# Nanobody substitutions against a DUF2019 domain-containing protein

Target, a DUF2019 domain-containing protein: MNPRIKEIWMESLKKIETAYRKFEEAAIKHAEATETGNYTQANKSYQVIAKSARYLKETNSIKQLSKLLDSESVGVRIWAATYLLPIFERNAMQILQSIASGNNIHSLTAKMTIDEWEKGTLIL

Starting nanobody: QVQLQESGGGLVQAGGSLRLSCTTSGFTSSDSVLSWFRQAPGEEREFVGAIYLSDGSTDYADSVKGRFTISRDNAKNTFYLQMNSLKTEDTAVYYCAKIVPRRPVFSFLHLHYWGQGTQVTVSS

Co-folded model of the target and the binder:
Amino acid sequence: MNPRIKEIWMESLKKIETAYRKFEEAAIKHAEATETGNYTQANKSYQVIAKSARYLKETNSIKQLSKLLDSESVGVRIWAATYLLPIFERNAMQILQSIASGNNIHSLTAKMTIDEWEKGTLIL
Amino acid sequence: QVQLQESGGGLVQAGGSLRLSCTTSGFTSSDSVLSWFRQAPGEEREFVGAIYLSDGSTDYADSVKGRFTISRDNAKNTFYLQMNSLKTEDTAVYYCAKIVPRRPVFSFLHLHYWGQGTQVTVSS
């Protein structure tokens, strides 16, 4: 393999890993901000989630989020499942339905996401 | 911008009634969800009930079903929580929330807007 091509390929993998970690970290922060009513931090965290997900889509790496479906963080599970609905619908829906059965703000978010997906109005 | 203001909290004896109001301003989509949450000291915010603007349906936590009712006055940009047969375990800070499913400019799922809360204290 050409050494220059190998170097470019390794940099691409680092950027994908960075986007994956930023997605995970921002999803945790988004959930915490939502739970405390910190709208400003929730919105900032959402922007990082969306940007990271877009990069993963553009680089054909969005399915790496499936590793996050069993995260200990409800924020990570809900965001990963949401972005995986178009490609791993059954697995993503099971996660969202499990969250929706609860009695908290994230349960309401999951119920709304499920309804929007089933009606075809969810924009990702 | 979206702003929410709760009012109507106070001290009430068990078995009594109280009506909370939430006045909203700013953007509200036809598929927004208007909801009430509550938080007792040392606990996380918990779902109380919601009204779905898309079809006018309501949903309630099991602990308040049959006792609490959400209603809306579109002319005044106000929605209400009617609390009947109050119990001491209903003591909490009550928050109204507006959940907007999406914004046209960004591809995001939900924005959560919270009021500042109103104290409800139910004495035995």
């Amino acid at each position: 393999m050409n050494p220059r091509i190998k170097e470019i390929w390794m940099e691409s993998l680092k950027k994908i890993e960075t986007a994956y970690r930023k997605f995970e970290e921002a999803a945790i922060k988004h959930a915490e901000a939502t739970e405390t009513g910190n709208y400003t931090q929730a919105n900032k965290s959402y922007q990082v989630i969306a940007k990271s997900a877009r990069y993963l889509k553009e680089t054909n790496s969005i399915k790496q989020l499936s590793k996050l479906l069993d995260s200990e963080s409800v924020g990570v599970r809900i965001w990963a499942a949401t972005y995986l609905l178009p490609i791993f619908e059954r697995n993503a829906m099971q996660i969202l339905q499990s969250i929706a059965s609860g009695n908290n703000i994230h349960s309401l978010t999951a119920k709304m996401t499920i309804d929007e997906w089933e009606k075809g109005t969810l924009i990702l | 911008q979206v702003q929410l203001q709760e009012s109507g909290g106070g001290l009430v004896q068990a078995g009594g009634s109280l009506r909370l109001s939430c006045t909203t301003s700013g953007f509200t989509s036809s598929d927004s969800v208007l909801s009430w949450f509550r938080q007792a000291p040392g606990e996380e915010r918990e779902f109380v009930g919601a009204i779905y603007l898309s079809d006018g349906s309501t949903d309630y936590a099991d602990s308040v079903k049959g006792r609490f009712t959400i209603s809306r006055d579109n002319a005044k940009n106000t929605f209400y929580l009617q609390m009947n047969s109050l119990k001491t375990e209903d003591t909490a800070v009550y928050y109204c929330a507006k959940i907007v499913p999406r914004r046209p400019v960004f591809s995001f799922l939900h924005l959560h807007y919270w009021g500042q809360g109103t104290q409800v204290t139910v004495s035995s």

The site is mostly helical. Binder V33, F37, I99, P101 and W114 cover a hydrophobic patch formed by target I105, L108 and M112. Beside it, binder D59 makes a salt bridge with target K111, and binder H110 hydrogen-bonds to target E116. The nanobody's CDR3 loop also reaches target Y46, W79 and I123.

All interfaces are computer models, and all effects on binding are predicted from them rather than measured. Numbering is sequential along each chain, not by an antibody scheme. Substitutions are always in the binder, and each mutant is built on and compared with the baseline, the best design so far.

## S107K, F108P, H112T

The predicted effect of these CDR3 substitutions is large and positive. Where F108 meets only target Y46, proline nestles among target Y46, W79, T82, L122 and L124, and its compact ring plausibly suits this largely nonpolar pocket. K107 leans more firmly on target Y46, while T112 gives up the histidine's hydrogen bond to target T109. The pose shifts, and binder F106 gains a backbone hydrogen bond with target I123. No substitution can be credited alone, and all three enter the baseline.

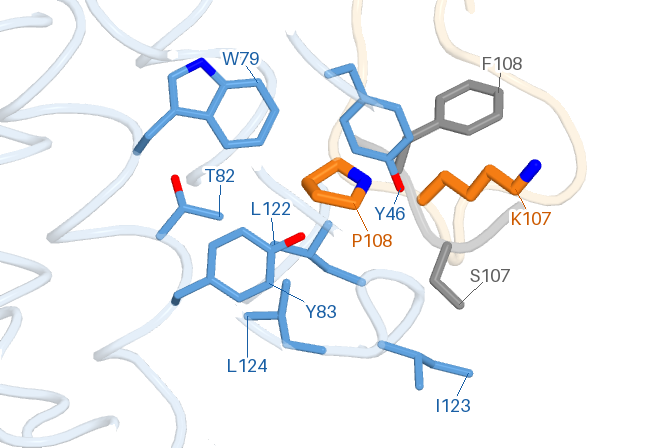
F108P and S107K near target Y46, W79, T82, L122 and L124, with old side chains in gray, new ones in orange and target residues in blue. These views use one predicted model apiece and draw its polar contacts as dashes; the text follows the consensus of the predictions, so the two can differ.

## Y52V

Y52V, in CDR2, is strongly disfavored by the calculation. The tyrosine only grazes target L108 and K111, and valine makes no lasting contact. Elsewhere, binder T112 loses target T34, while binder E46 gains a hydrogen bond to target N103. These modest changes hardly explain so large a penalty, so the ring may help shape the binding surface. Y52 stays.

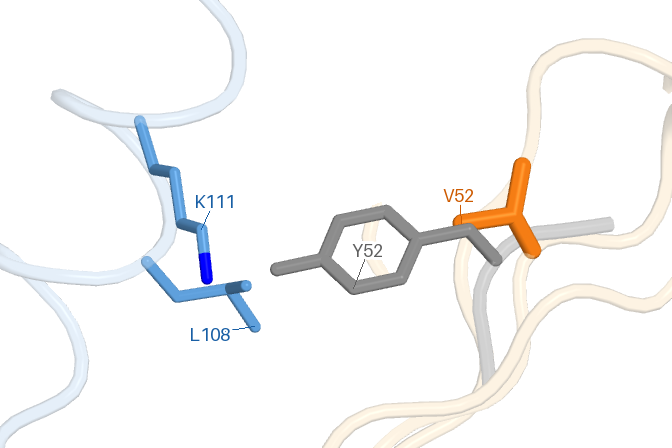
Y52V beside target L108 and K111.

## S35T, A50Y, H110A, L111S

Together these have a strongly negative predicted effect and are dropped. The mutant cannot be placed reliably on the target, leaving only the old contacts to interpret. H110A removes a ring that lies against target M112 and T113 and hydrogen-bonds to target E116, while L111S shortens a side chain resting on target N43. Either could matter, as could added bulk at binder positions 35 and 50.

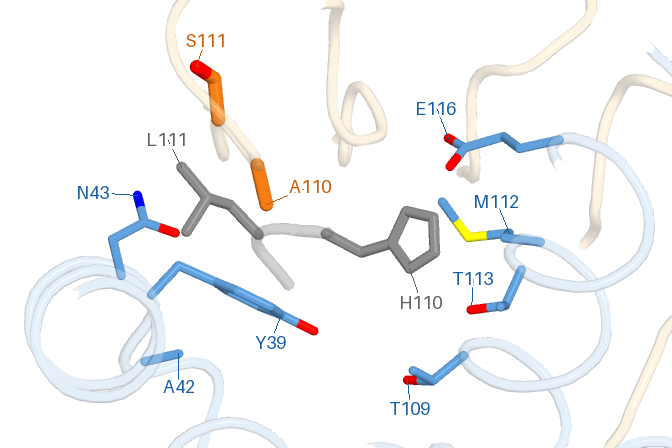
H110A and L111S with target N43, M112, T113 and E116.

## S54N, V105I, K107V

The calculation strongly disfavors this combination. Binder N54 and I105 remain peripheral, like the residues they replace. V107 still meets target Y46 and now makes the backbone hydrogen bond to target I123 in place of binder F106, while binder P108 loses target Y46. A less suitable seating of the loop may be responsible. The baseline stands.

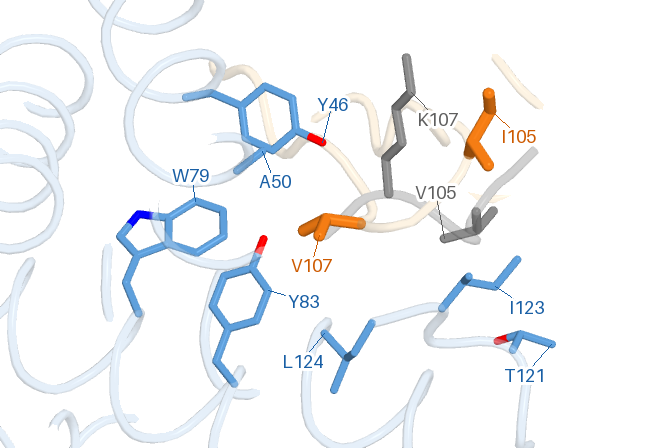
K107V and V105I near target Y46, T121 and I123.

## P101Y, P108F, H110N, L111S

The predicted effect is large and negative, and no dependable pose emerges. The mutant replaces binder P101 against target M112, P108 in the pocket around target W79, H110 beside target E116, and L111 on target N43. Losing both prolines may also loosen CDR3, but the causes cannot be separated. None of the substitutions is kept.

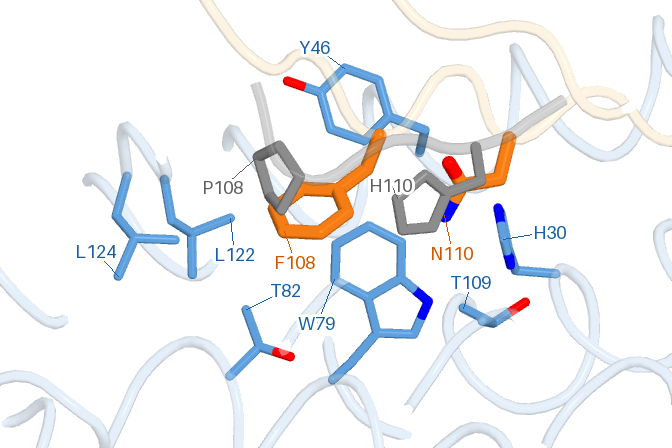
P108F and H110N among target H30, Y46, W79, T109 and L124.

## Y52R, H110R, T112A

This mutant is disfavored by the calculation and set aside. R110 forms a salt bridge with target E116 and a hydrogen bond to target T113, a chemically sensible pairing. However, A112 loses the threonine's close fit against target T34 and I105, and R52 merely brushes target D115. Those changes may outweigh the new charge pair, particularly given the cost of replacing the tyrosine in Y52V.

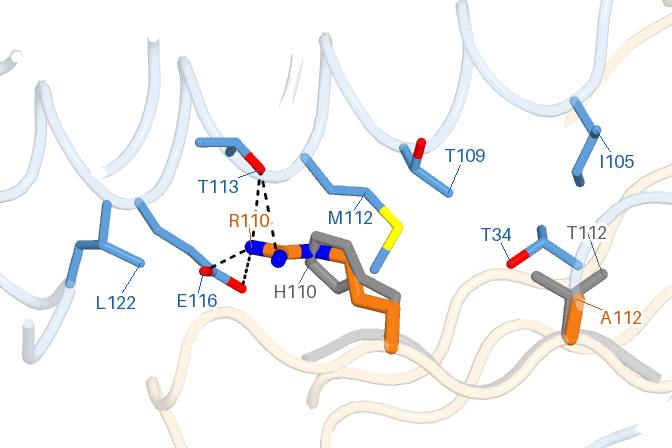
H110R and T112A with target T34, I105, T113 and E116.

## L109G

L109G has a positive predicted effect and joins the baseline. The leucine rests on target Y46, whereas glycine only skims target H30 and W79. Binder R102 now settles against target Y46, although binder P108 loses target Y46 and T82. Since glycine has no side chain to offer, the benefit probably comes from freed space or from the backbone angles it permits.

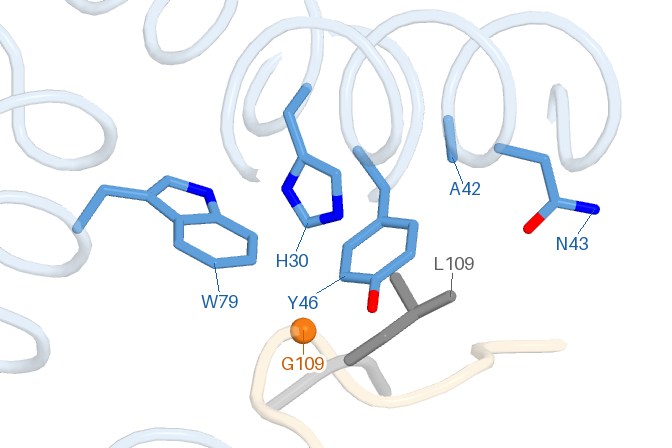
L109G near target H30, Y46 and W79.

## I99L, F106P, H110R

Here the predicted effect is strongly negative, with no trustworthy placement of the binder. In the baseline, I99 sits on target I105, L108 and M112, where leucine's different branching might fit poorly. P106 lacks both the aromatic ring that meets target E116 and T121 and a backbone NH to donate, while R110 is longer than the histidine it replaces. Any of these could contribute, and the baseline is unchanged.

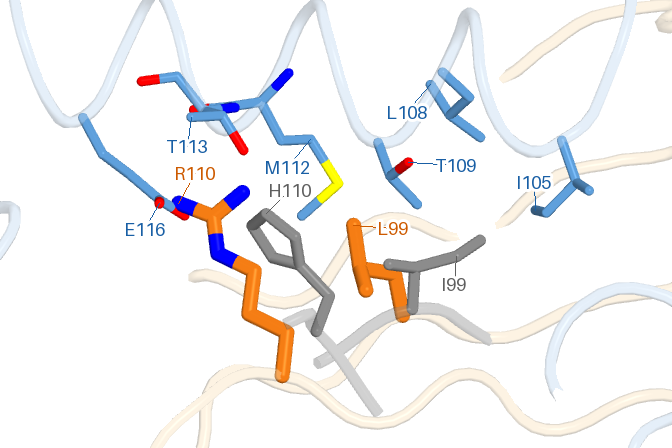
H110R and I99L laid onto the baseline pose, with target I105, L108, M112 and E116.

## Y52E, D59N, I99L, R102S

The calculation heavily disfavors this set and leaves its pose uncertain. D59N removes the charge that pairs with target K111, and R102S shortens a side chain that reaches target N43 and Y46. Binder Y52 and I99 are also replaced again, so there are several plausible causes. The mutant is discarded.

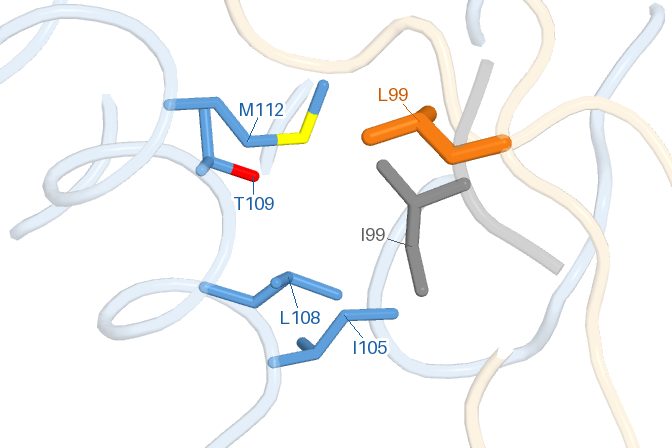
I99L against target I105, L108, T109 and M112.

## Y52R, I99L, G109R

A large negative effect is predicted, and the model finds no convincing arrangement. G109R restores bulk where removing it helps, and Y52R may bring a positive charge near target K111. I99L recurs among the poorly placed mutants, though always with other substitutions. The baseline holds.

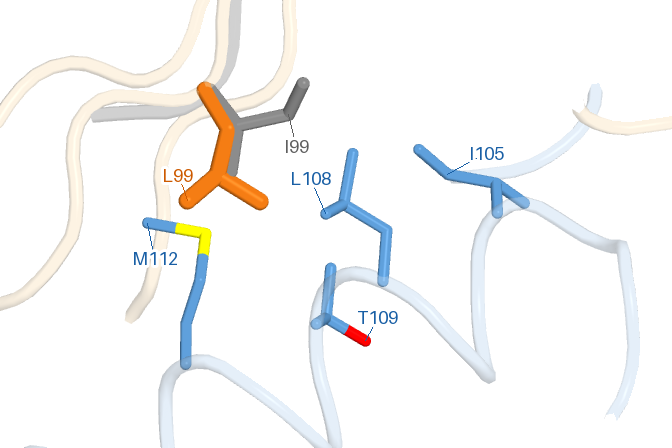
I99L superimposed on the baseline pose, beside target I105, L108, T109 and M112.

## R102P, K107P, G109T, T112P

These substitutions are strongly disfavored, and the modelled complex is too uncertain to read. They remove the side chains that join binder R102 to target N43 and Y46, and binder T112 to target T34 and I105. Adding three prolines while replacing a glycine also restricts the backbone, perhaps preventing CDR3 from taking its shape. Nothing carries forward.

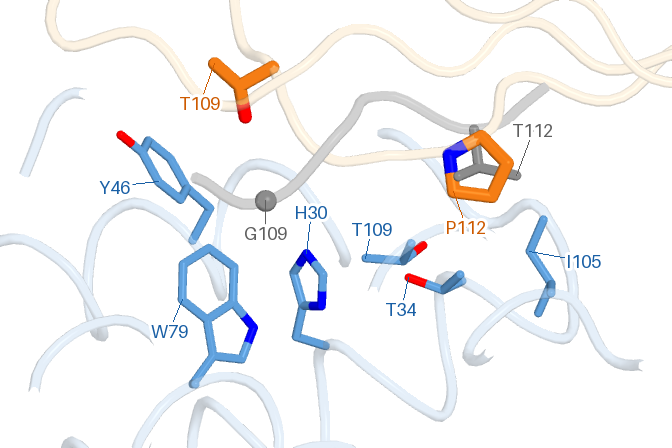
T112P and G109T with target H30, T34, W79 and I105.

## D31N, F106P, K107S, H110R

The predicted effect is about neutral, so the baseline is retained. R110 makes a salt bridge with target E116 and a hydrogen bond to target T113, possibly offsetting the backbone bond to target I123 lost with F106P. Binder positions 31 and 107 stay peripheral. Because F106P and H110R are tolerated here, I99L becomes the likelier culprit in their earlier combination, although the backgrounds differ.

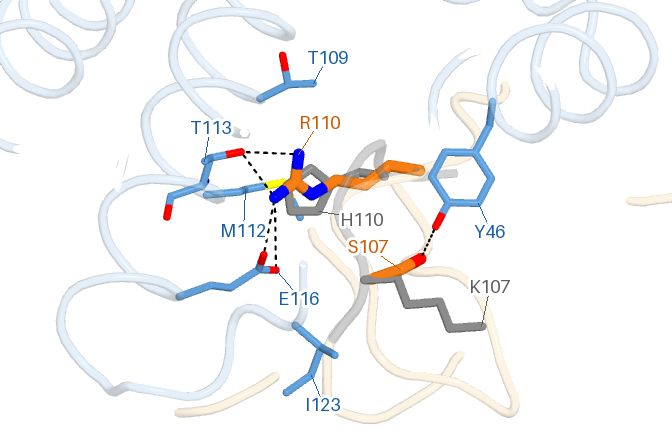
H110R and K107S near target Y46, T113, E116 and I123.

## P101R, R102W, V105A, K107S

The calculation favors this mutant, which becomes the baseline. R101 trades the proline's contact with target M112 for a salt bridge to target E116 and hydrogen bonds to the backbone and side chain of target T121. W102 gives up the arginine's hydrogen bond to target N43 but spreads its broad ring over target A42, N43 and Y46. Binder A105 and S107 make only glancing contact. R101 and W102 are the likely contributors, though neither is tested alone.

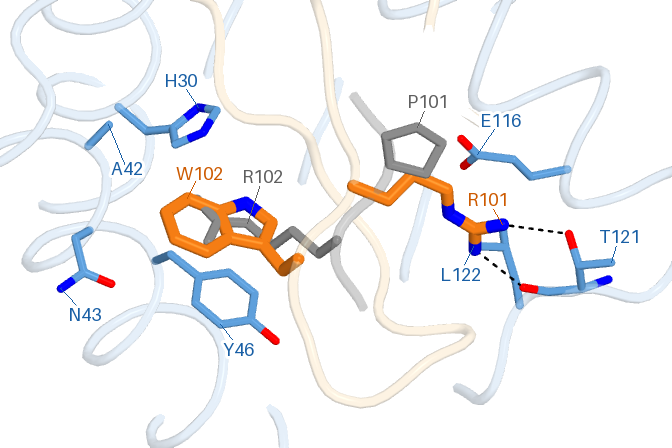
R102W and P101R with target A42, N43, Y46, E116 and T121.

## V33G, Y52F, D59E

The predicted effect is sharply negative, and the pose is unresolved. V33G strips away a side chain covering target L108 and M112. The others look conservative, but Y52F removes a hydroxyl and D59E lengthens the acid facing target K111, which could upset the salt bridge's geometry. None is adopted.

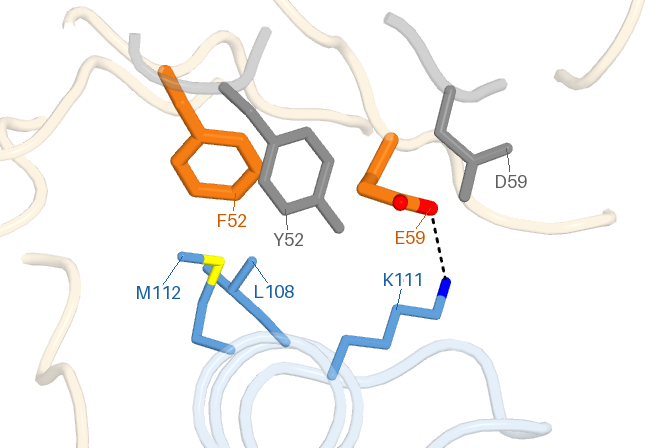
Y52F and D59E beside target L108, K111 and M112.

## V33Y, D59K, P108A

This trio is strongly disfavored by the calculation and is not kept. In a shifted pose, Y33 retains target L108 and M112 and adds a hydrogen bond to target Y39. K59 loses the salt bridge to target K111, bonding instead to the backbone of target A100 and G102. A108 lets go of target W79, Y83 and L124. The new hydrogen bonds apparently cannot make up for the lost charge pair and vacated pocket.

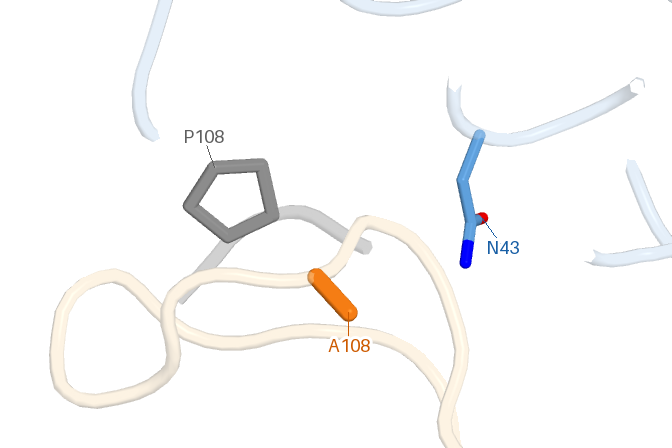
P108A with target N43, the old binder laid onto the new pose.

## D55G, R103K, S107T, L111E

A negative effect is predicted, leaving the baseline in place. Binder positions 55, 103 and 107 have little contact to lose. The clearest change is L111E, which exchanges nonpolar contact with target Y39 for a carboxylate just within reach of target N43. Binder W102 also loses target A42, and binder H110 its backbone hydrogen bond to target H30, suggesting that this side of the loop loosens.

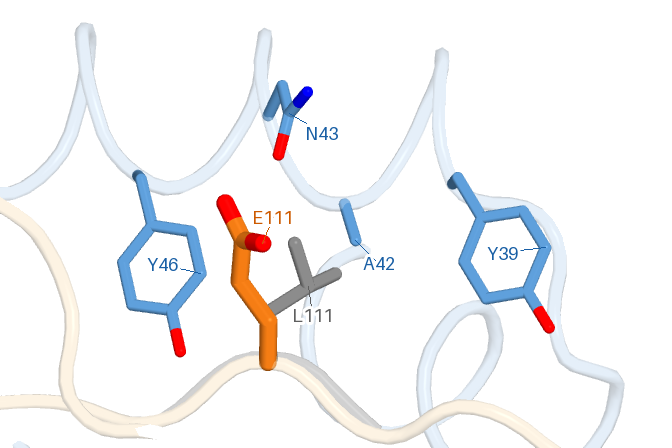
L111E near target Y39, A42, N43 and Y46.

## W102P, L111Y, T112P

The calculation disfavors this mutant by a wide margin. Y111 gains contact with target N43 and Y46, including a hydrogen bond to the former, and P112 retains target T34 and I105. However, P102 keeps only target Y46, and binder H110 loses its backbone bond to target H30. The missing tryptophan and a stiffer loop may outweigh what the tyrosine adds. The baseline stays.

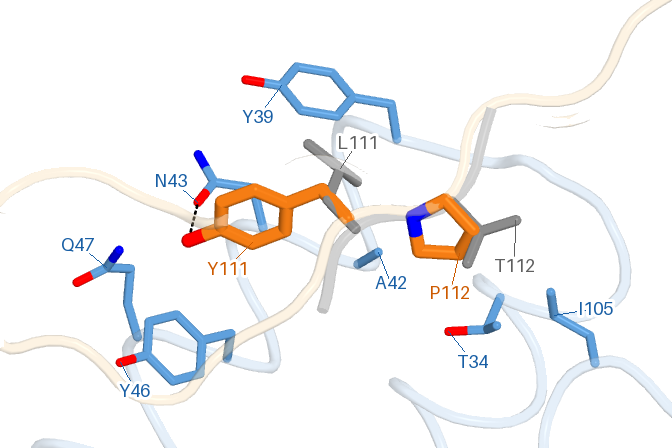
L111Y and T112P with target T34, Y39, N43, Y46 and I105.

## The resulting design

Best-ranked sequence: QVQLQESGGGLVQAGGSLRLSCTTSGFTSSDSVLSWFRQAPGEEREFVGAIYLSDGSTDYADSVKGRFTISRDNAKNTFYLQMNSLKTEDTAVYYCAKIVRWRPAFSPGHLTYWGQGTQVTVSS

Relative to the start, it carries P101R, R102W, V105A, F108P, L109G and H112T, with position 107 back at serine. Its modelled interface is confident, and the overall predicted effect on binding is large and positive.

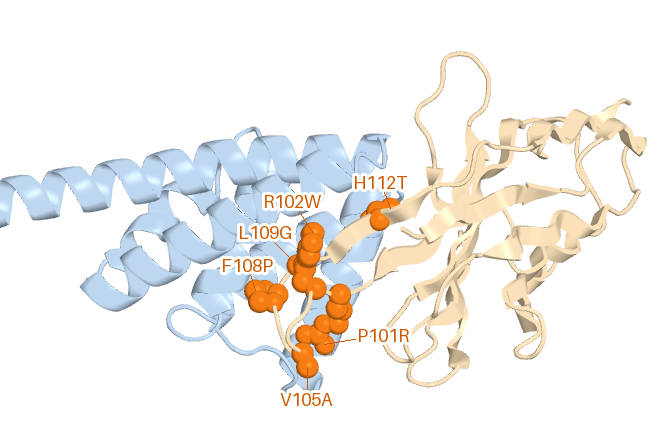
The whole final complex, with the target in pale blue, the binder in pale orange and side chains that differ from the start as orange spheres.

## What this target wants from a binder

The predictions favor nonpolar cover over target I105, L108 and M112, supplied by binder V33 and I99 with framework F37, F47 and W114. Around that patch they favor complementary polar groups: an acid at binder 59 for target K111, and binder R101 and H110 for target E116. Arginine at 110 is tolerated in one combination.

In CDR3, the favored pattern is a broad aromatic at 102 over target A42, N43 and Y46, a proline at 108 against target W79, Y83 and L124, and a glycine at 109. Leucine at 111 meets target Y39, and threonine at 112 fits against target T34 and I105.

Only the preferences for binder G109 over leucine and Y52 over valine rest on single substitutions, and the others are inferred from contacts and combinations. With that limit, the predictions argue against replacing binder Y52 or I99, removing the charge at 59, giving up P108, placing an acid at 111, or introducing prolines at 102 and 112. They also caution against judging by contacts alone, since a mutant can gain hydrogen bonds and rank lower, or shed a side chain and rank higher.